# Editing a nanobody against a DUF1653 domain-containing protein

The target, a DUF1653 domain-containing protein: MQQSLKPGIYQHYKGGKYQVHHIATHSETGELMVVYQTLYGNFDFWVRPLSMFCEHVTVDDVATPRFKYICEPDA

The starting nanobody, numbered sequentially along its chain: QVQLQESGGGLVQAGGSLRLSCAASGSTSGIDIMGWYRQAPGKEREQVAGISTRGVKMYADSVKGRFTISRDNDTVYLQMNSLKPEDTAVYYCAAESYDGGYDGGAYLYWGQGTQVTVSS

Structure prediction before any mutation:
């Protein structure tokens, strides 16, 4: 399990882009959670378990990262 | 339907500057991110820069500090300074529209592309 994740802009394999801010610990379970933000709509903050954020999915028989780092944001 | 019209490409000497622009028309209310991709011969198309509706900017490492993206409603600009021969490529305007779902889906619209050639 990856214990750290570079903050920055990531692209979901379906094309959507999100800003990863932090890794947080779920205070009840100890599970590591990625805190990320939409770049559309209300720019909401979402969480996802680190293991699920970093996993690979199968797309057309190719193992593809669910989220791929692309760059740092520049406001 | 979204249509993208690019302009500003051309031939320039190394160290020079170009400014690309791209105007979106049609059903533009759903556009969330606008930006630029480029593709050199024999290479994969890569993102160069992008900008969200709230001004969050994204740059490829190879252009950071030299290129500046800006957006005025449905028109996006790319100021390209300190150009290098490696920047030679077809530059494509792109518009990204998210469906609001939780599954990461986005739909991309593409322009026709504009050639940028940087001579040494």
């Amino acid at each position: 399990m990856q214990q750290s994740l570079k903050p920055g802009i990531y692209q979901h394999y379906k094309g959507g882009k999100y800003q990863v801010h932090h890794i947080a610990t779920h205070s009840e379970t100890g599970e590591l959670m990625v805190v990320y933000q939409t770049l559309y709509g209300n720019f909401d903050f979402w969480v996802r378990p680190l293991s699920m954020f970093c996993e690979h999915v199968t797309v057309d028989d190719v193992a593809t990262p669910r989220f791929k780092y692309i760059c740092e944001p520049d406001a | 339907q979204v249509q993208l019209q690019e302009s500003g490409g051309g031939l320039v000497q190394a160290g020079g500057s170009l400014r690309l622009s791209c105007a979106a028309s049609g059903s533009t209310s759903g556009i969330d991110i606008m930006g630029w991709y480029r593709q050199a011969p024999g290479k994969e198309r890569e993102q160069v820069a992008g900008i969200s509706t709230r001004g969050v900017k994204m740059y490829a490492d190879s252009v950071k500090g030299r290129f500046t993206i800006s957006r005025d409603n449905d028109t996006v600009y790319l100021q390209m300074n300190s150009l290098k021969p490696e920047d030679t490529a077809v530059y494509y305007c792109a518009a990204e529209s998210y469906d609001g779902g939780y599954d990461g889906g986005a739909y991309l619209y593409w322009g026709q592309g504009t050639q940028v050639t940087v001579s040494s």

All structures and outcomes here were predicted by computer, and none was tested experimentally.

## Design 1: D32N, G55N, D103Y

The starting nanobody served as the reference, the best design so far. Its Asp32 lay against target Tyr40, Gly55 grazed target Asp74, and Asp103 engaged target His12 and formed a salt bridge with Lys14. Predicted binding was essentially unchanged. Both asparagines kept the old contacts, while Tyr103 only brushed Lys14, suggesting that the salt bridge was dispensable.

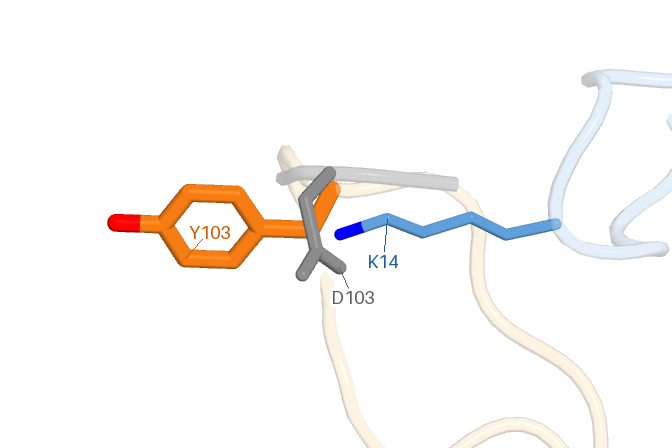
D103Y beside target Lys14, with the old side chain gray, the new one orange and target residues blue. These views use one predicted model apiece and draw its polar contacts as dashes; a bond that most other predictions lack is treated as absent in the text.

## Design 2: S52V, D103E

Ser52, in CDR2, touched target Phe43, and Asp103, in CDR3, engaged target His12 and Lys14. This pair made a better predicted binder and became the reference. Val52 reached both Leu39 and Phe43, a hydrophobic patch likely to suit it. The longer Glu103 formed salt bridges with target Arg48 and Arg66. Either swap could have driven the gain.

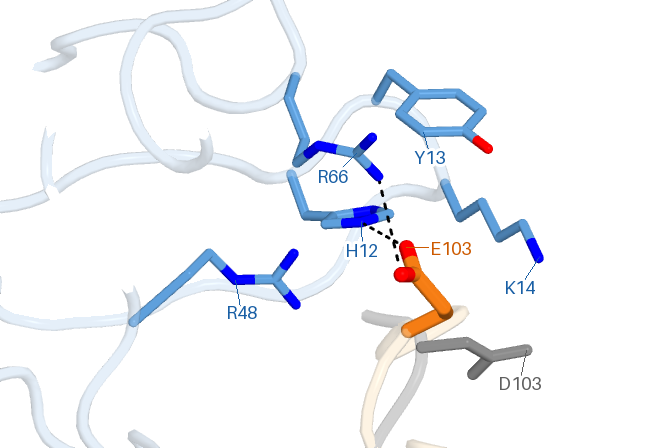
D103E with target His12, Tyr13, Lys14, Arg48 and Arg66.

## Design 3: K57R, Y98F

Lys57 rested against target Asp74 and Ala75, with a backbone hydrogen bond to Asp74, and Tyr98 touched target Gly16 and Tyr40. The result was a poorer predicted binder. Arg57 lost Ala75 but kept the bond, and Phe98 kept its neighbors. Such small differences did little to explain the decline.

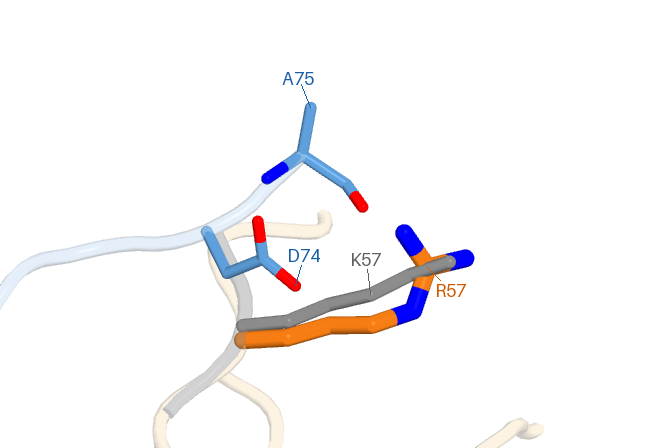
K57R beside target Asp74 and Ala75.

## Design 4: T53R, G100Y, A106I

Thr53 and Gly100 only grazed target Phe43 and Tyr40, respectively. Ala106 touched target Gly15 and shared a backbone hydrogen bond with Lys14. A better predicted binder emerged and took over as the reference. Arg53 lay against Phe43 and bonded to the target's Gly41 backbone, Tyr100 met Tyr40, and Ile106 kept only Gly15. The larger side chains may have buried more surface, outweighing lost framework hydrogen bonds to target Lys17.

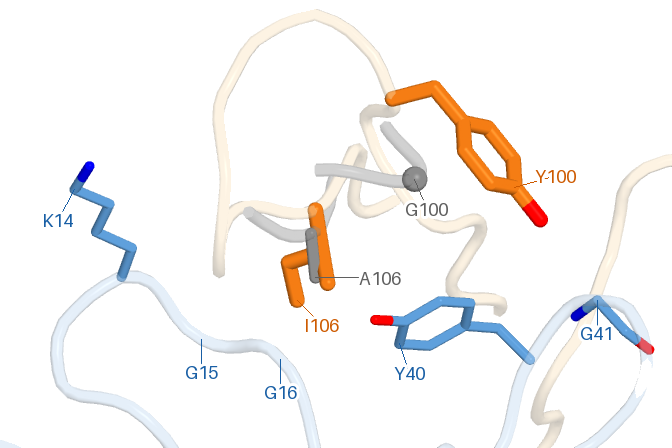
A106I and G100Y with target Lys14, Gly15, Gly16, Tyr40 and Gly41.

## Design 5: R53E, G55E, G105P

Arg53 engaged target Gly41 and Phe43, Gly55 brushed target Asp74 and Ala75, and Gly105 brushed target Lys14. This was a far poorer predicted binder, with no reliably modelled complex. Glutamate cannot donate arginine's hydrogen bond, Glu55 may have repelled Asp74, and proline may have strained CDR3.

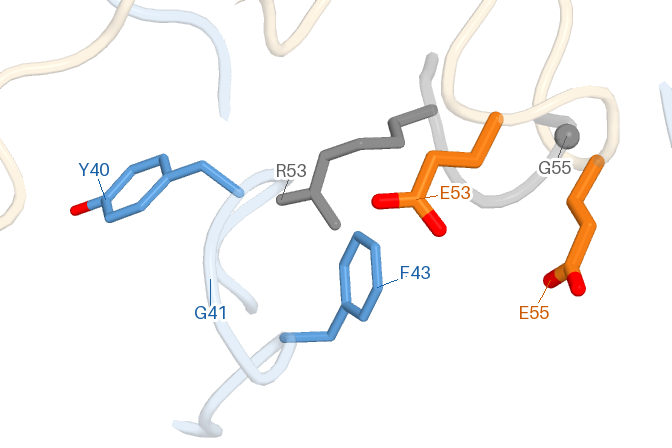
R53E and G55E near target Tyr40, Gly41 and Phe43.

## Design 6: V52L, V56Q, Y102K

Val52 touched target Leu39, Val56 target Pro73, and Tyr102 target Lys14. Together the swaps gave a poorer predicted binder. Leu52 and Lys102 kept their partners, but Gln56 traded Pro73 for a hydrogen bond to target Gln19, and binder Arg53 lost Phe43. Longer side chains may have disturbed the fit of CDR2.

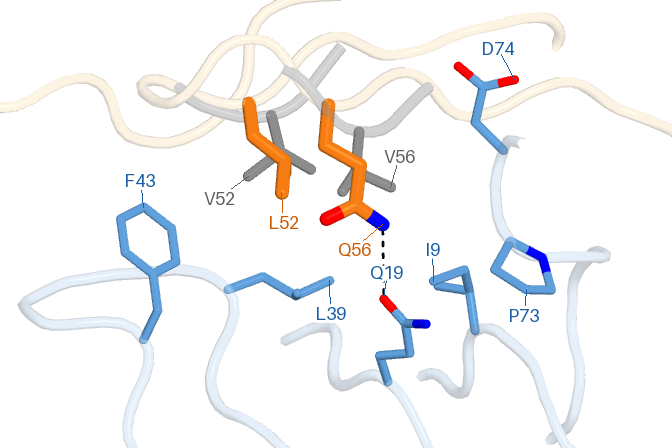
V56Q and V52L with target Ile9, Gln19, Leu39, Phe43, Pro73 and Asp74.

## Design 7: Y59A, G105K

Tyr59 lay against target Asp74, and Gly105 skimmed target Lys14. The design was a much poorer predicted binder. Both positions kept those neighbors, but binder Val56 lost Pro73 and Tyr100 lost Tyr40. Removing the ring may have loosened CDR2, or Lys105 may have been repelled by Lys14.

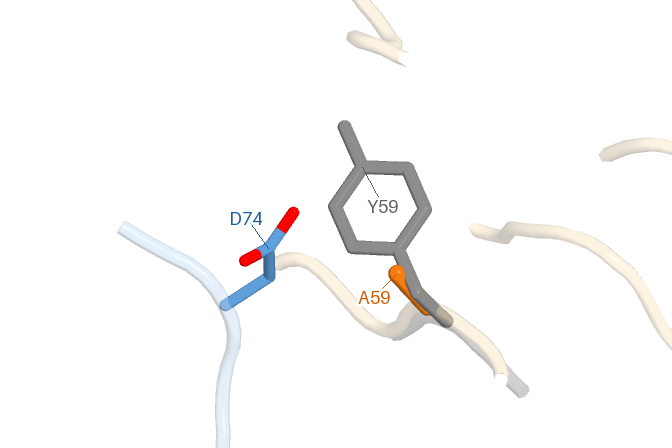
Y59A beside target Asp74.

## Design 8: Y98F, Y102R

In CDR3, Tyr98 contacted target Tyr40 and Tyr102 contacted target Lys14. The outcome was neither a better nor a poorer predicted binder, so the reference stood. Phe98 stayed on Tyr40, while Arg102 found no lasting partner. The hydroxyl at 98 seemed unnecessary, casting some suspicion on K57R in design 3.

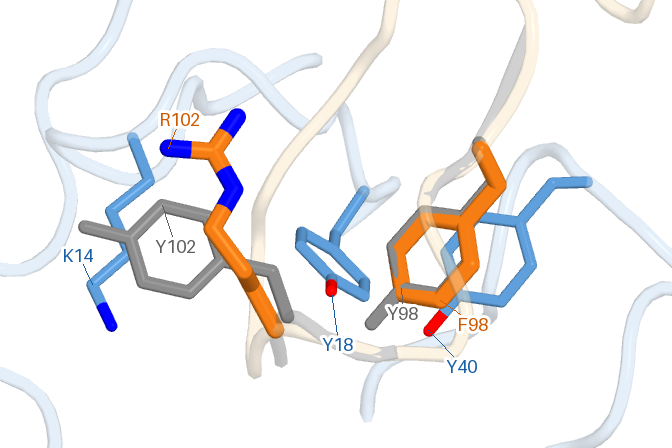
Y98F and Y102R with target Lys14, Tyr18 and Tyr40.

## Design 9: V56T, Y102R

Val56 sat against target Pro73, and Tyr102 against target Lys14. These swaps yielded a better predicted binder, the new reference. Both contacts persisted, leaving the gain unexplained. Y102R had brought no improvement in design 8, which hinted at Thr56, valine-shaped but polar, without isolating it.

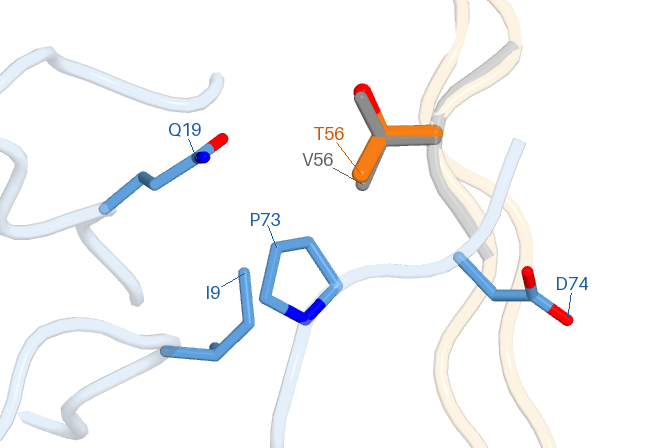
V56T with target Ile9, Gln19, Pro73 and Asp74.

## Design 10: G30S, G105V

Gly30, in CDR1, had no regular contact with the target, and Gly105 grazed target Lys14. Predicted binding stayed about level. Ser30 remained uninvolved, while Val105 settled against Lys14 and binder Arg102 lost it. One contact may simply have replaced another.

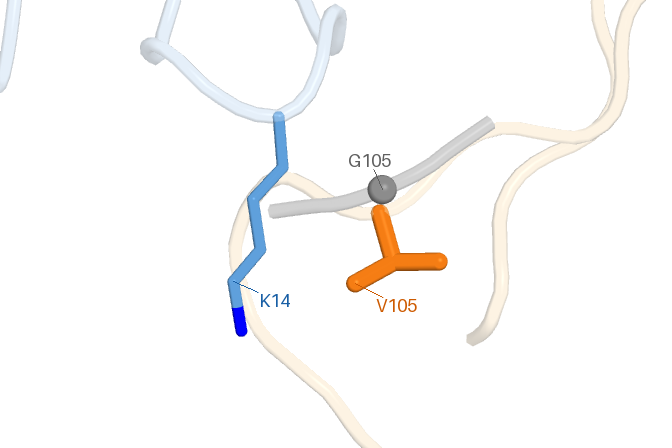
G105V beside target Lys14.

## Design 11: S97V, G105V

Ser97 made no consistent target contact, and Gly105 lay at the edge of target Lys14. The predicted binder was on a par with the reference. Val97 found no partner and Val105 leaned on Lys14. Binder Ile33 shifted from target Lys17 to Leu39, while Val52 and Arg53 lost Phe43, so gains and losses perhaps cancelled.

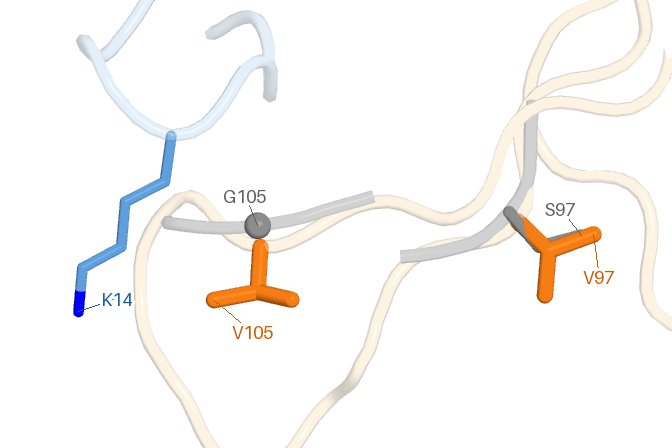
G105V and S97V, with target Lys14.

## Design 12: R54S, K57R, E96Y

Arg54 hydrogen-bonded to target Gln19 and Gln37 and lay against Phe43. Lys57 held target Asp74 and Ala75, and Glu96 formed a salt bridge with target Lys17. The swaps produced a far poorer predicted binder whose placement was uncertain. Serine probably lacked the reach to both glutamines, and tyrosine could not supply the negative charge.

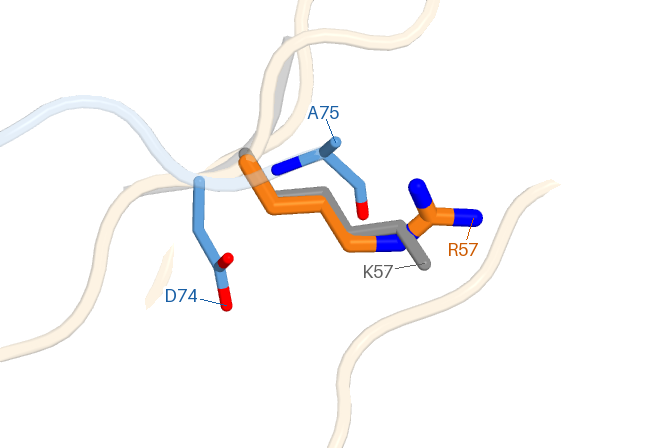
K57R near target Asp74 and Ala75, with the variant laid onto the earlier design's pose.

## Design 13: D32I, G104L

Asp32 touched target Tyr40, and Gly104 made a backbone hydrogen bond with target Gly16. What resulted was a much poorer predicted binder, without a dependable binding position. Leucine may have crowded the close approach of the backbones, although D32I could also have contributed.

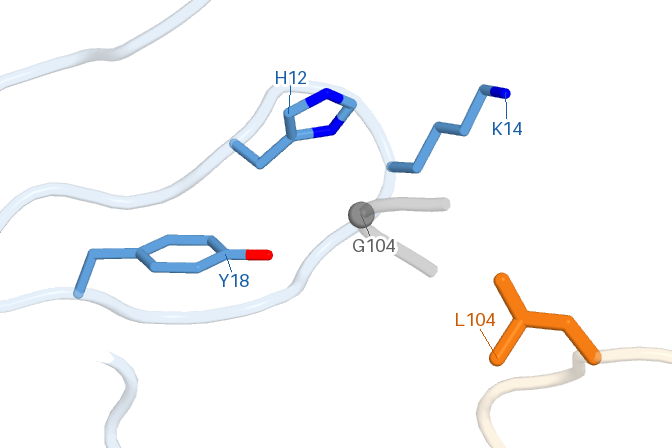
G104L near target His12, Lys14 and Tyr18, with the variant laid onto the earlier design's pose.

## Design 14: G30S, S97V, G105V

Neither Gly30 nor Ser97 consistently met the target, and Gly105 brushed target Lys14. The combination made little difference to predicted binding. Only Val105 gained a partner, Lys14, as in designs 10 and 11. These positions appeared to tolerate modest side chains without benefiting from them.

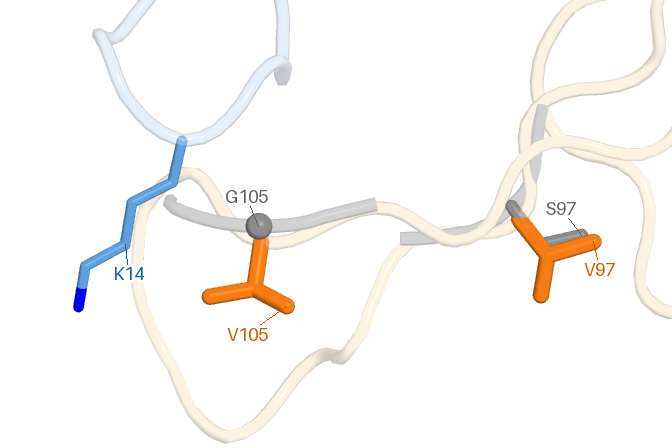
G105V and S97V, shown with target Lys14.

## Design 15: I33L, G104Q

Ile33 rested on target Lys17, and the backbone of Gly104 bonded to target Gly16. This design was a markedly poorer predicted binder. Leu33 only grazed Lys17. Gln104 kept the backbone bond and added contacts with target His12 and Tyr18, but binder Glu103 lost its salt bridge to Arg48, and Arg102 lost Lys14. The added side chain may have displaced its neighbors.

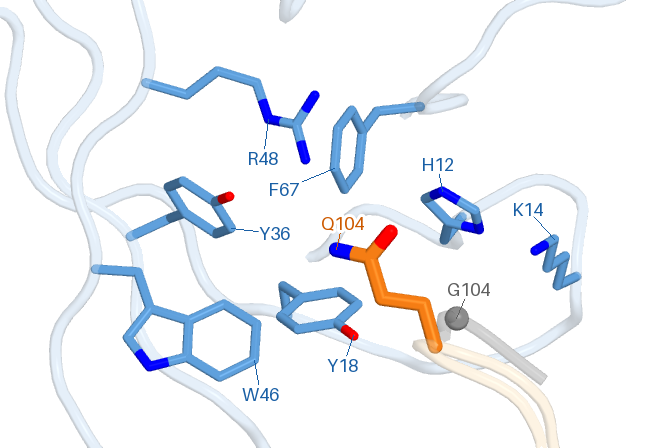
G104Q among target His12, Lys14, Tyr18, Tyr36, Trp46, Arg48 and Phe67.

## Design 16: R54S, E96P

Arg54 engaged target Gln19, Gln37 and Phe43, while Glu96 paired with target Lys17. A far poorer predicted binder resulted, and no trustworthy complex was modelled. As in design 12, both charged side chains went together, so their likely costs could not be separated. Proline may also have distorted CDR3.

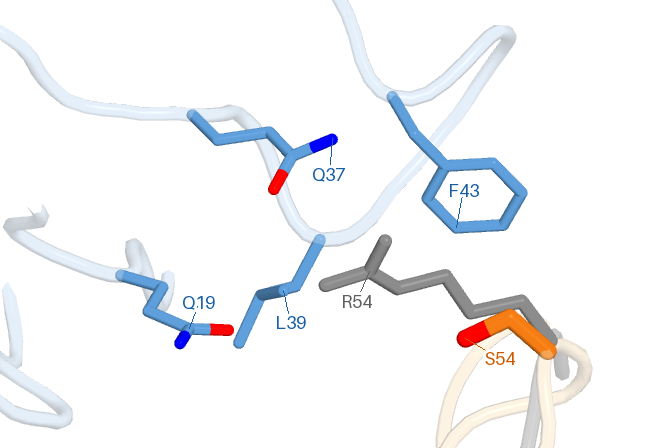
R54S near target Gln19, Gln37, Leu39 and Phe43, with the variant laid onto the earlier design's pose.

## Design 17: R54W, K57V, I106M

Arg54 bonded to target Gln19 and Gln37 beside Phe43, Lys57 held target Asp74 and Ala75, and Ile106 touched target Gly15. The trio made a much poorer predicted binder. Trp54 covered Leu39 and Phe43 but bonded to neither glutamine. Val57 lost Ala75, and Met106 added Gly16. Hydrophobic contact seemingly could not replace arginine's hydrogen bonds, though the other swaps may have shared the blame.

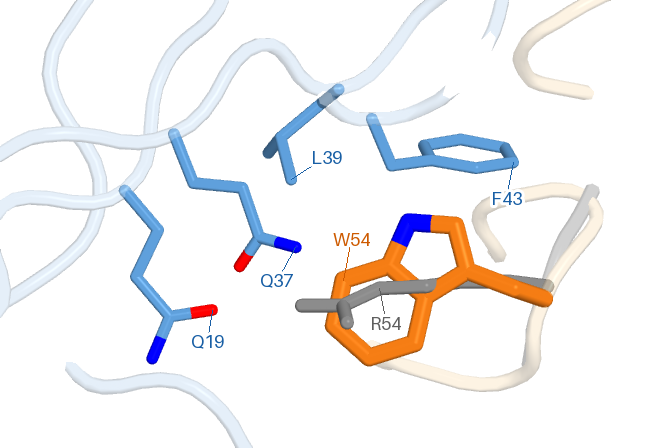
R54W with target Gln19, Gln37, Leu39 and Phe43.

## Design 18: I33Y, E96Q

Both residues met target Lys17, Ile33 through packing and Glu96 through a salt bridge. Against the reference, this was a far poorer predicted binder. Tyr33 still touched Lys17, and Gln96 hydrogen-bonded to it and to the target's Gly15 backbone. Binder contacts with Leu39, Tyr40 and Lys14 were lost elsewhere. Since glutamine resembles glutamate in shape, the charge may have mattered, though tyrosine's bulk was another possible cause.

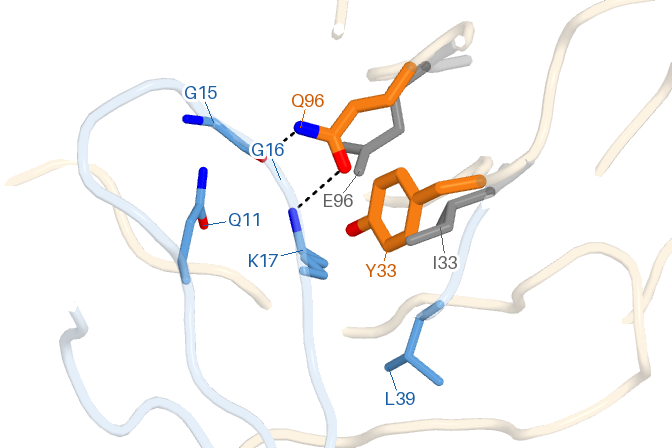
E96Q and I33Y with target Gln11, Gly15, Gly16, Lys17 and Leu39.

## Design 19: R102W, G104F

Arg102 lay against target Lys14, and Gly104 shared its backbone hydrogen bond with target Gly16. The pair gave a poorer predicted binder. Trp102 had no stable partner, Phe104 left Gly16 for Tyr40, and binder Glu103 lost its bonds to Lys14 and Arg48. The loop had probably rearranged to accommodate the rings.

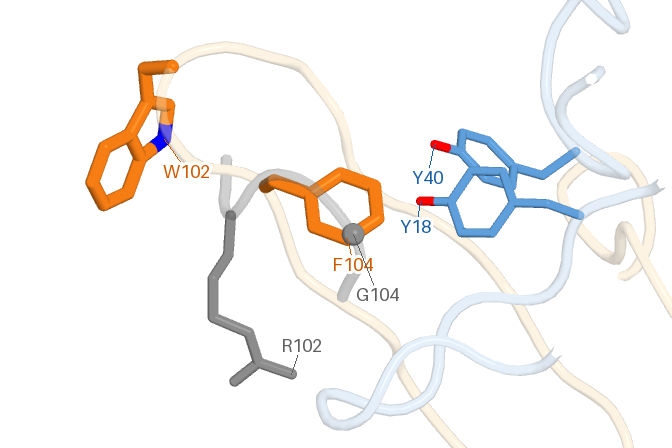
G104F and R102W near target Tyr18 and Tyr40, with the old binder laid onto the new pose.

## What this target wants from a binder

Design 9 was the best overall, a far better predicted binder than the start, with a confidently modelled interface. It carried S52V, T53R, V56T, G100Y, Y102R, D103E and A106I.

Its sequence: QVQLQESGGGLVQAGGSLRLSCAASGSTSGIDIMGWYRQAPGKEREQVAGIVRRGTKMYADSVKGRFTISRDNDTVYLQMNSLKPEDTAVYYCAAESYDYGREGGIYLYWGQGTQVTVSS

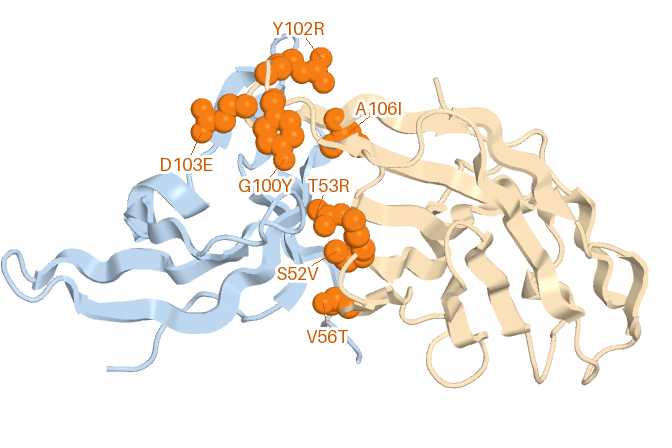
The final complex, with the target pale blue, the binder pale orange and side chains that differ from the start as orange spheres.

In CDR2, the predictions favored a compact hydrophobic residue at 52 against target Leu39 and Phe43, and arginines at 53 and 54, bonding to the target's Gly41 backbone and to Gln19 and Gln37. Binder Thr56, Lys57 and Tyr59 lined the target's Pro73 to Ala75 tail.

In CDR3, they favored acids facing basic target residues, Glu96 at Lys17 and Glu103 at Arg48, with Ile33 of CDR1 also against Lys17. Aromatic rings at 98 and 100 met target Tyr40, Gly104 approached the backbone of Gly16, and Ile106 touched Gly15.

The predictions argued against replacing binder Arg54, Glu96, Ile33 or Gly104, since every design that did so fared worse. Acids at 53 and 55, alanine at 59, and proline or lysine at 105 also appeared only in much poorer predicted binders. No swap was tried alone, so each of these preferences remained an inference from combinations.